Substitutions in a minibinder against a Geomonas DUF4160 domain-containing protein

The target is a DUF4160 domain-containing protein from Geomonas.

Target sequence: MPIISMFFGVIVYMFSHEEKGPSPPHVHAAYGDDYAIFSIQDGVLLEGKLPENKQILVQAWIEIHKEDLQADWCLAVSGQTPLPIKPLD

Starting binder sequence: MIEIKKEKAIKIADEVAKKYGLKIAYIDEDTGEYQSYAVEIEDEKSGKIVLVLFLWIKDKEKGIYNATLTPIDDALKDSDFVKEIKARMKAN

Predicted starting complex, target first:
Amino acid sequence: MPIISMFFGVIVYMFSHEEKGPSPPHVHAAYGDDYAIFSIQDGVLLEGKLPENKQILVQAWIEIHKEDLQADWCLAVSGQTPLPIKPLD
Amino acid sequence: MIEIKKEKAIKIADEVAKKYGLKIAYIDEDTGEYQSYAVEIEDEKSGKIVLVLFLWIKDKEKGIYNATLTPIDDALKDSDFVKEIKARMKAN
Repeated sequence: MPIISMFFGVIVYMFSHEEKGPSPPHVHAAYGDDYAIFSIQDGVLLEGKLPENKQILVQAWIEIHKEDLQADWCLAVSGQTPLPIKPLD
Repeated sequence: MIEIKKEKAIKIADEVAKKYGLKIAYIDEDTGEYQSYAVEIEDEKSGKIVLVLFLWIKDKEKGIYNATLTPIDDALKDSDFVKEIKARMKAN
């Protein structure tokens, strides 16, 4: 489960070994004790929650890097390590 | 944010997890840009990953990492398990 980006206290990561099953392309985000799962395609919160300001930042970052995230998702589902993506700054 | 040596953090996580019927299932290492570890903690009864200990480098010369605990299962948020791990890691 590699970390693919970190910004403003948020850790974004992607599972490389538990990607089986009928789920949309997604990322995991952690902020302290909070965790959430976001759709790559539209940024929708799929599970959990973050503080609202951090959730907005993650959703913006997903939109900015959507194509890179889709490529990373393809790597992850094929059992390869996703590449790091430029943090939101 | 907790600052701790990697080996101590993993040792503490392992010891406390066993107390609560949990175990370290995987440790994912990334030596690239973030020089980080994701320590995945599994509930032995369900076989599901319920919490992750993230470690990422803070001081390479001293071997000090930033550590944070992220409950994936909401039941672990503010749990005695998380409180005990945080207390032991801060004491080191």

All structures are models, and all effects on binding are predicted from them rather than measured.

1. Binder Leu69, a strand residue that only grazes target Gly32 and Asp33, is changed to Gln. Versus the starting sequence, the mutant is predicted to bind better and becomes the parent sequence. Gln69 is equally peripheral, so its contacts do not explain the gain, although binder Ile49 now meets target Glu18.

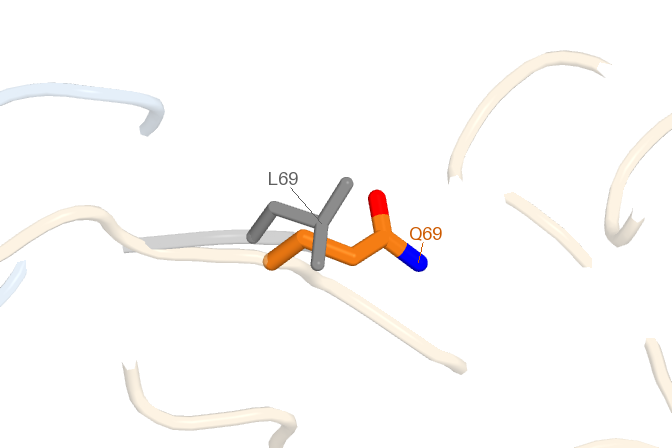
Leu69 to Gln, with no target residue near enough to draw; close-ups show old side chains in gray, new ones in orange and target residues in blue. Only one of the repeated predictions is pictured each time, with dashes for its possible hydrogen bonds; the discussion ignores those that don't recur across predictions.

2. The substitutions are Gln35 to Asn, Ile72 to Leu and Phe81 to Tyr. Only Ile72, in a loop, has a steady contact, with target Tyr35. Carrying these, the binder forms a far weaker predicted interaction than the parent sequence. No reliable complex is modelled, leaving the cause unresolved.

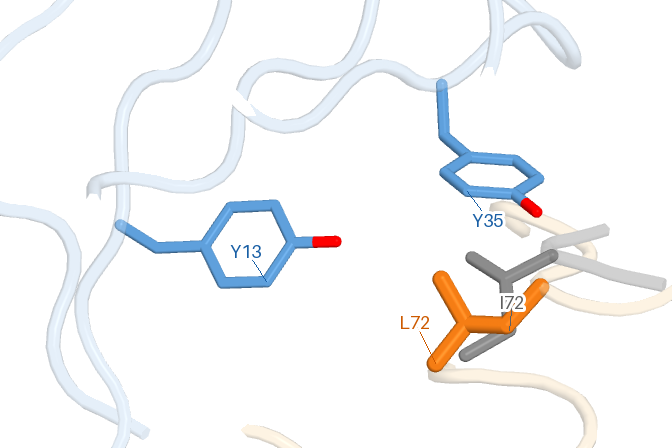
Ile72 to Leu, with target Tyr13 and Tyr35.

3. Trp56, a strand residue lying against target Ile3, Met6 and Ile11, is changed to Lys. In this mutant, predicted recognition of the target is poorer. Lys56 retains only Met6, and neighboring contacts also disappear. A slender, charged side chain probably covers this hydrophobic patch less well than an indole ring.

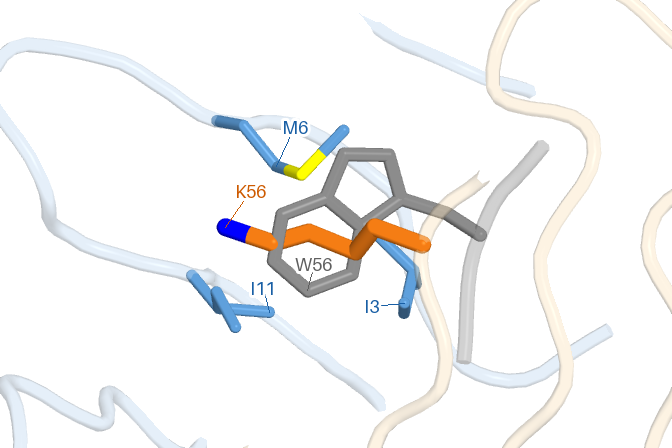
Trp56 to Lys, with target Ile3, Met6 and Ile11.

4. Tyr26, in the first strand, rests against target His17 and is changed to Asn. Versus the parent sequence, the mutant is predicted to bind far worse. Its placement on the target is uncertain. The ring may support the interface or the binder's own sheet in a way that a small amide cannot.

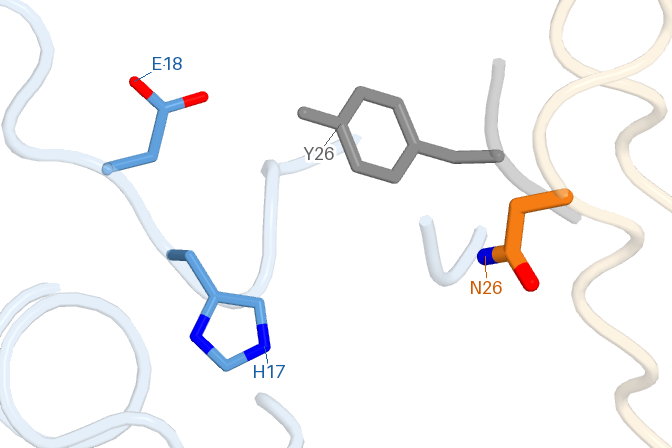
Tyr26 to Asn, with target His17 and Glu18.

5. The substitutions are Gln69 to Leu and Asp73 to Ser. Gln69 grazes target Gly32 and Asp33, while Asp73 has no steady partner. The modelled interaction is weaker than that of the parent sequence. Leu69 stays peripheral, Ser73 brushes target Tyr35, and other contacts are both gained and lost. Undoing the first substitution could account for the decline, but Ser73 is not tested alone.

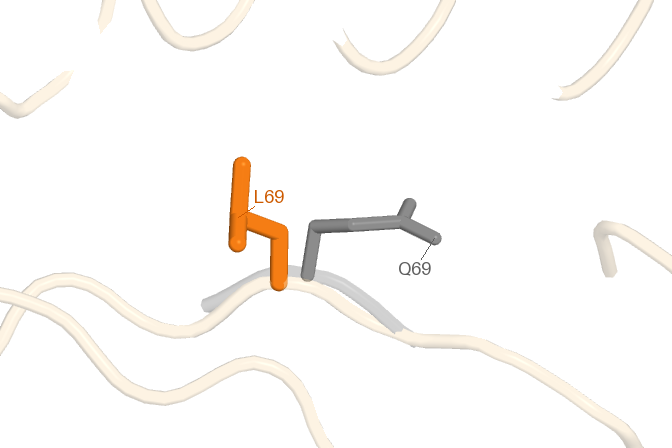
Gln69 to Leu, with no target residue near enough to draw.

6. The substitutions are Lys48 to Tyr and Pro71 to His. Lys48 lightly contacts target Glu18, and Pro71 sits against target Asp33. Predicted recognition is far poorer, and no dependable binding mode emerges. Histidine may crowd the space that proline fills, although either change could be responsible.

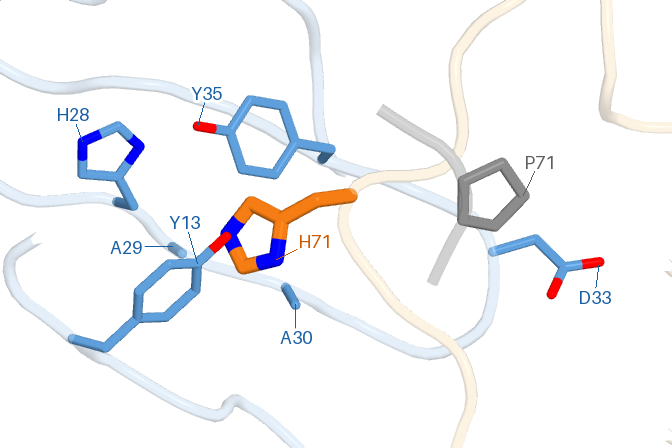
Pro71 to His, overlaid on the parent complex, with target Tyr13, His28, Ala29, Ala30, Asp33 and Tyr35.

7. The substitutions, both in strands, are Ala38 to Ser and Thr68 to Gln. The old residues just reach target Met1 and Ile11, respectively. Versus the parent sequence, the mutant is predicted to bind better and is carried forward. Ser38 lies against target Met1 and hydrogen-bonds to its backbone, Gln68 extends loosely to target Ala30, Tyr31 and Gly32, and binder Phe54 gains target Ala30. The added hydroxyl and the longer reach may both contribute.

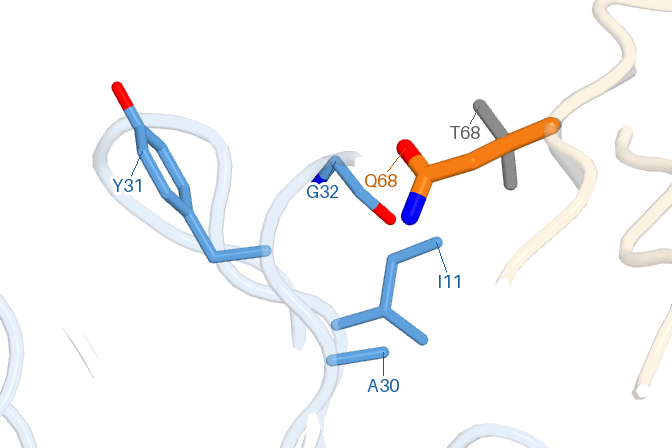
Thr68 to Gln, with target Ile11, Ala30, Tyr31 and Gly32.

8. The substitutions are Asp30 to Val and Lys86 to Pro. Asp30 contacts target Pro2, and Lys86, in a helix, forms a salt bridge with target Asp33. Carrying these, the binder forms a weaker predicted interaction than the parent sequence. Val30 keeps Pro2, but the salt bridge is gone and binder Tyr34 loses target Ile3 and Ser5. Removing the charge and placing proline in a helix are both plausible costs, though Val30 may share the blame.

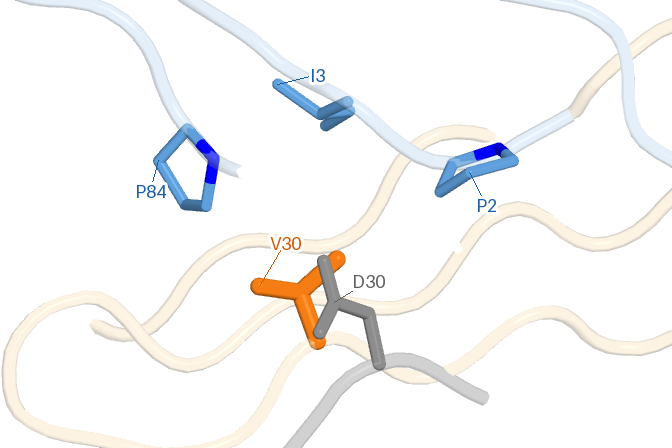
Asp30 to Val, with target Pro2, Ile3 and Pro84.

9. The substitutions are Asp28 to Tyr, Pro71 to Ala and Lys77 to Glu. Asp28 hydrogen-bonds to the target Met1 backbone, Pro71 and Lys77 contact target Asp33, and Lys77 pairs with target Asp34. Predicted recognition is far poorer, with no trustworthy model of the complex. Repulsion between Glu77 and the target aspartates is one possible reason.

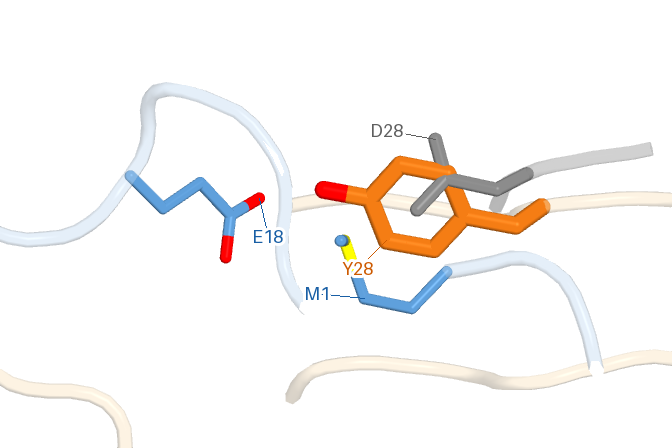
Asp28 to Tyr, overlaid on the parent complex, with target Met1 and Glu18.

10. The substitutions are Asp28 to Glu, Tyr34 to Phe and Val52 to Leu. Asp28 hydrogen-bonds to the target Met1 backbone, and Val52 grazes target Tyr13. Tyr34, in a loop, covers target Ile3, Ser5 and Met6 and hydrogen-bonds to the Met6 backbone. Versus the parent sequence, the mutant is predicted to bind better and replaces it. Glu28 contacts target Met1 and Pro2 and hydrogen-bonds to target Ser16. Phe34 gives up its hydrogen bond but adds target Ile4 and Pro84, while Leu52 meets target Met1 and Tyr13. Binder Glu40 also bonds to the target Met1 backbone. Fuller packing probably helps, but no substitution can be credited alone.

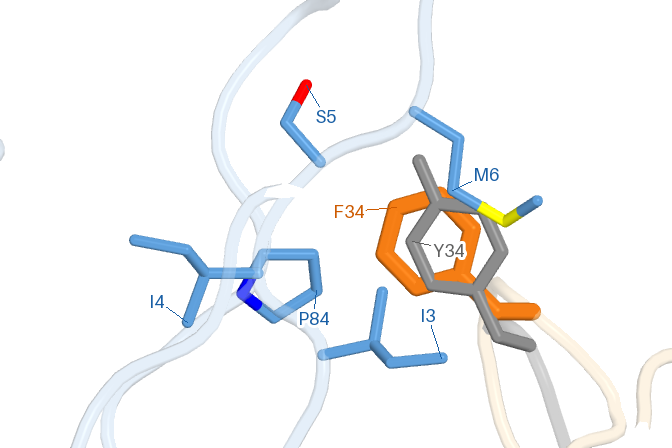
Tyr34 to Phe, with target Ile3, Ile4, Ser5, Met6 and Pro84.

11. The substitutions are Glu28 to Leu, Gln68 to Ile and Lys86 to Ser. Glu28 bonds to target Ser16, Gln68 now hydrogen-bonds to the target Gly32 backbone, and Lys86 pairs with target Asp33. The predicted interaction is far weaker than that of the parent sequence, and the binder finds no well-defined position. Each change removes a polar group used at the interface, so the losses may add up.

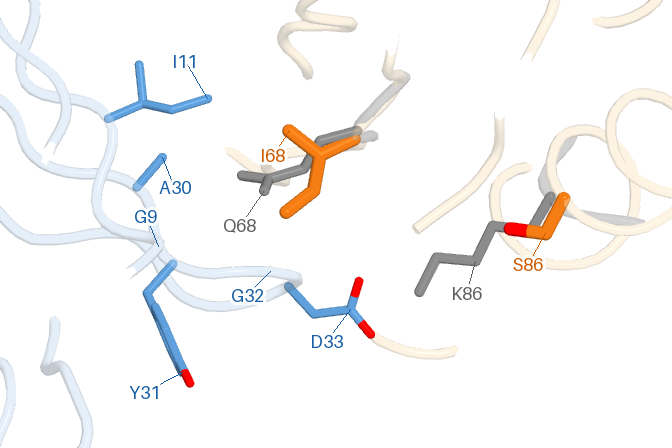
Gln68 to Ile and Lys86 to Ser, overlaid on the parent complex, with target Gly9, Ile11, Ala30, Tyr31, Gly32 and Asp33.

12. The substitutions are Phe34 to Tyr, Ser38 to Ala and Leu52 to Ile. Phe34 spans target Ile3 through Met6 and Pro84, Ser38 bonds to the target Met1 backbone, and Leu52 contacts target Met1 and Tyr13. Predicted recognition is far poorer. Tyr34 regains its hydrogen bond but loses target Ile4 and Pro84, and Ile52 keeps the same partners. Neither Ala38 nor binder Glu40 bonds to target Met1. Reduced packing and a looser hold on the target's N-terminus are likely contributors.

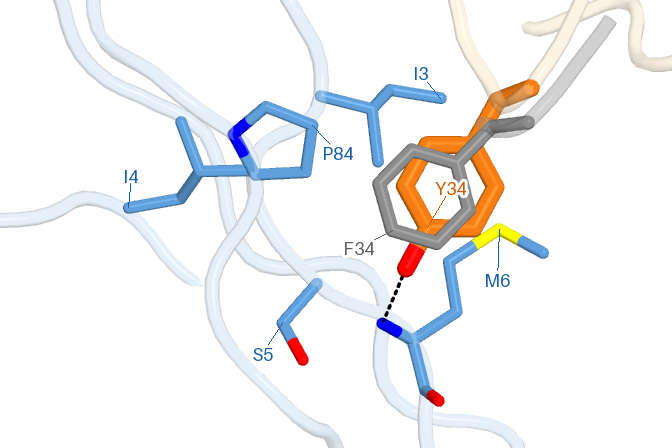
Phe34 to Tyr, with target Ile3, Ile4, Ser5, Met6 and Pro84.

13. The substitutions are Leu52 to Lys, Gln68 to Asn and Pro71 to Arg. The old residues contact target Met1 and Tyr13, Gly32, and Asp33, respectively. Versus the parent sequence, the mutant is predicted to bind far worse, and its orientation is unresolved. Charge in a hydrophobic site, a shorter amide and extra bulk could each interfere.

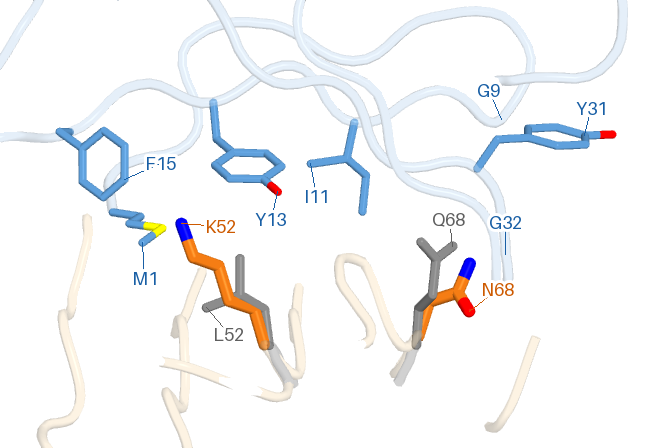
Gln68 to Asn and Leu52 to Lys, overlaid on the parent complex, with target Met1, Gly9, Ile11, Tyr13, Phe15, Tyr31 and Gly32.

14. Gln69, at the margin of target Gly32 and Asp33, is changed to Asn. Carrying Asn69, the binder forms a weaker predicted interaction than the parent sequence. The contacts are unchanged and offer no explanation. Since Gln is also preferred to Leu, neither polarity nor size alone seems sufficient.

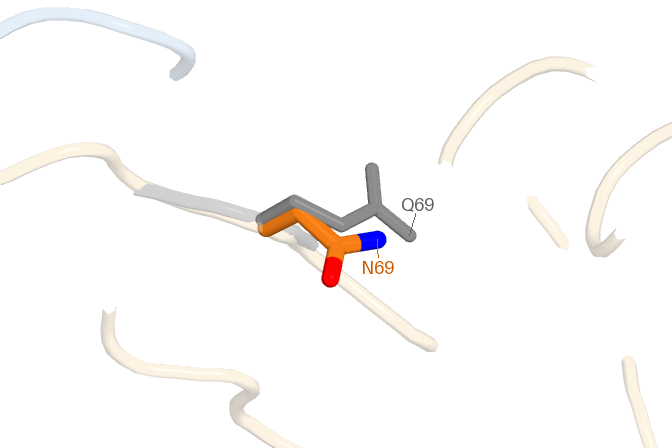
Gln69 to Asn, with no target residue near enough to draw.

15. Gln68, which lies against target Gly32 and hydrogen-bonds to its backbone, is changed to Ile. In this mutant, predicted recognition is far poorer. Ile68 still touches Gly32 but cannot form the bond, which suggests that the amide matters more than simple contact. This substitution could by itself explain much of the decline in mutant 11.

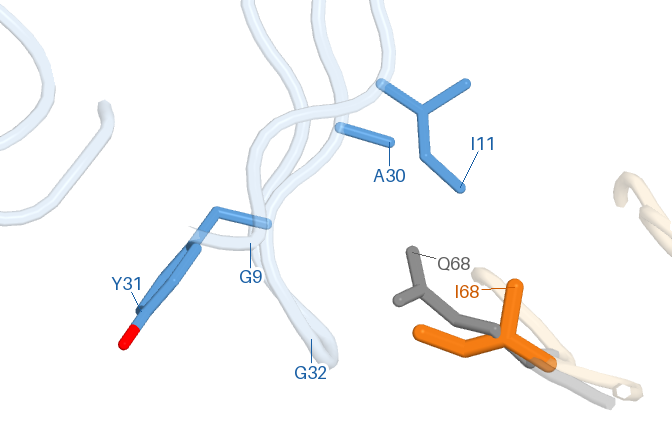
Gln68 to Ile, with target Gly9, Ile11, Ala30, Tyr31 and Gly32.

16. The substitutions are Glu28 to Ala, Phe54 to Leu and Ile72 to Thr. Glu28 contacts target Met1, Pro2 and Ser16, Phe54 covers target Ile3, Ile11, Tyr13 and Ala30, and Ile72 meets target Tyr35. Versus the parent sequence, the mutant is predicted to bind far worse. Ala28 retains only Met1 and Leu54 only Ile11, while Thr72 keeps Tyr35. Binder Asp74 also approaches the like-charged target Asp34. The smaller side chains probably leave the interface underfilled, though their effects cannot be separated.

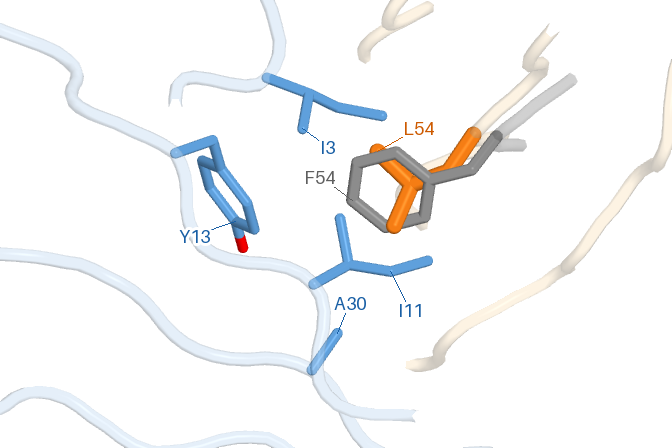
Phe54 to Leu, with target Ile3, Ile11, Tyr13 and Ala30.

Mutant 10 is the best design overall, with a confidently modelled interface and far better predicted binding than the starting sequence. It carries Glu28, Phe34, Ser38, Leu52, Gln68 and Gln69.

Final binder sequence: MIEIKKEKAIKIADEVAKKYGLKIAYIEEDTGEFQSYSVEIEDEKSGKIVLLLFLWIKDKEKGIYNAQQTPIDDALKDSDFVKEIKARMKAN

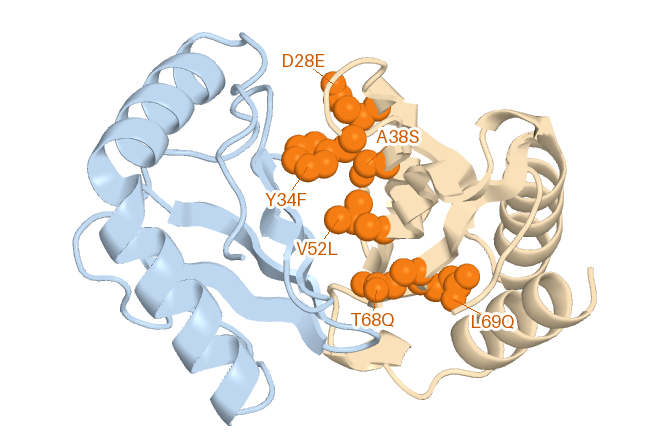
The final complex, with the target in pale blue, the binder in pale orange and side chains that differ from the start as orange spheres.

The predictions favor large hydrophobic side chains at binder positions 34, 52, 54 and 56, covering target Met1, Ile3 through Met6, Ile11, Tyr13 and Ala30. Around this patch they favor polar groups that reach the target backbone: binder Ser38 and Glu40 at target Met1, and binder Gln68 and Thr70 at target Gly32. Binder Glu28 bonds to target Ser16, Pro71 and Ile72 sit against target Asp33 and Tyr35, and Lys77 and Lys86 complement target Asp34 and Asp33.

Single substitutions give the firmest support to binder Tyr26, Trp56, Gln68 and Gln69; the other preferences rest on combined changes or modelled contacts. The predictions argue against shrinking the aromatic residues, placing charge on the hydrophobic patch, removing hydrogen-bonding groups that hold target Met1 and Gly32, replacing Pro71, and bringing acidic side chains near the target's aspartates.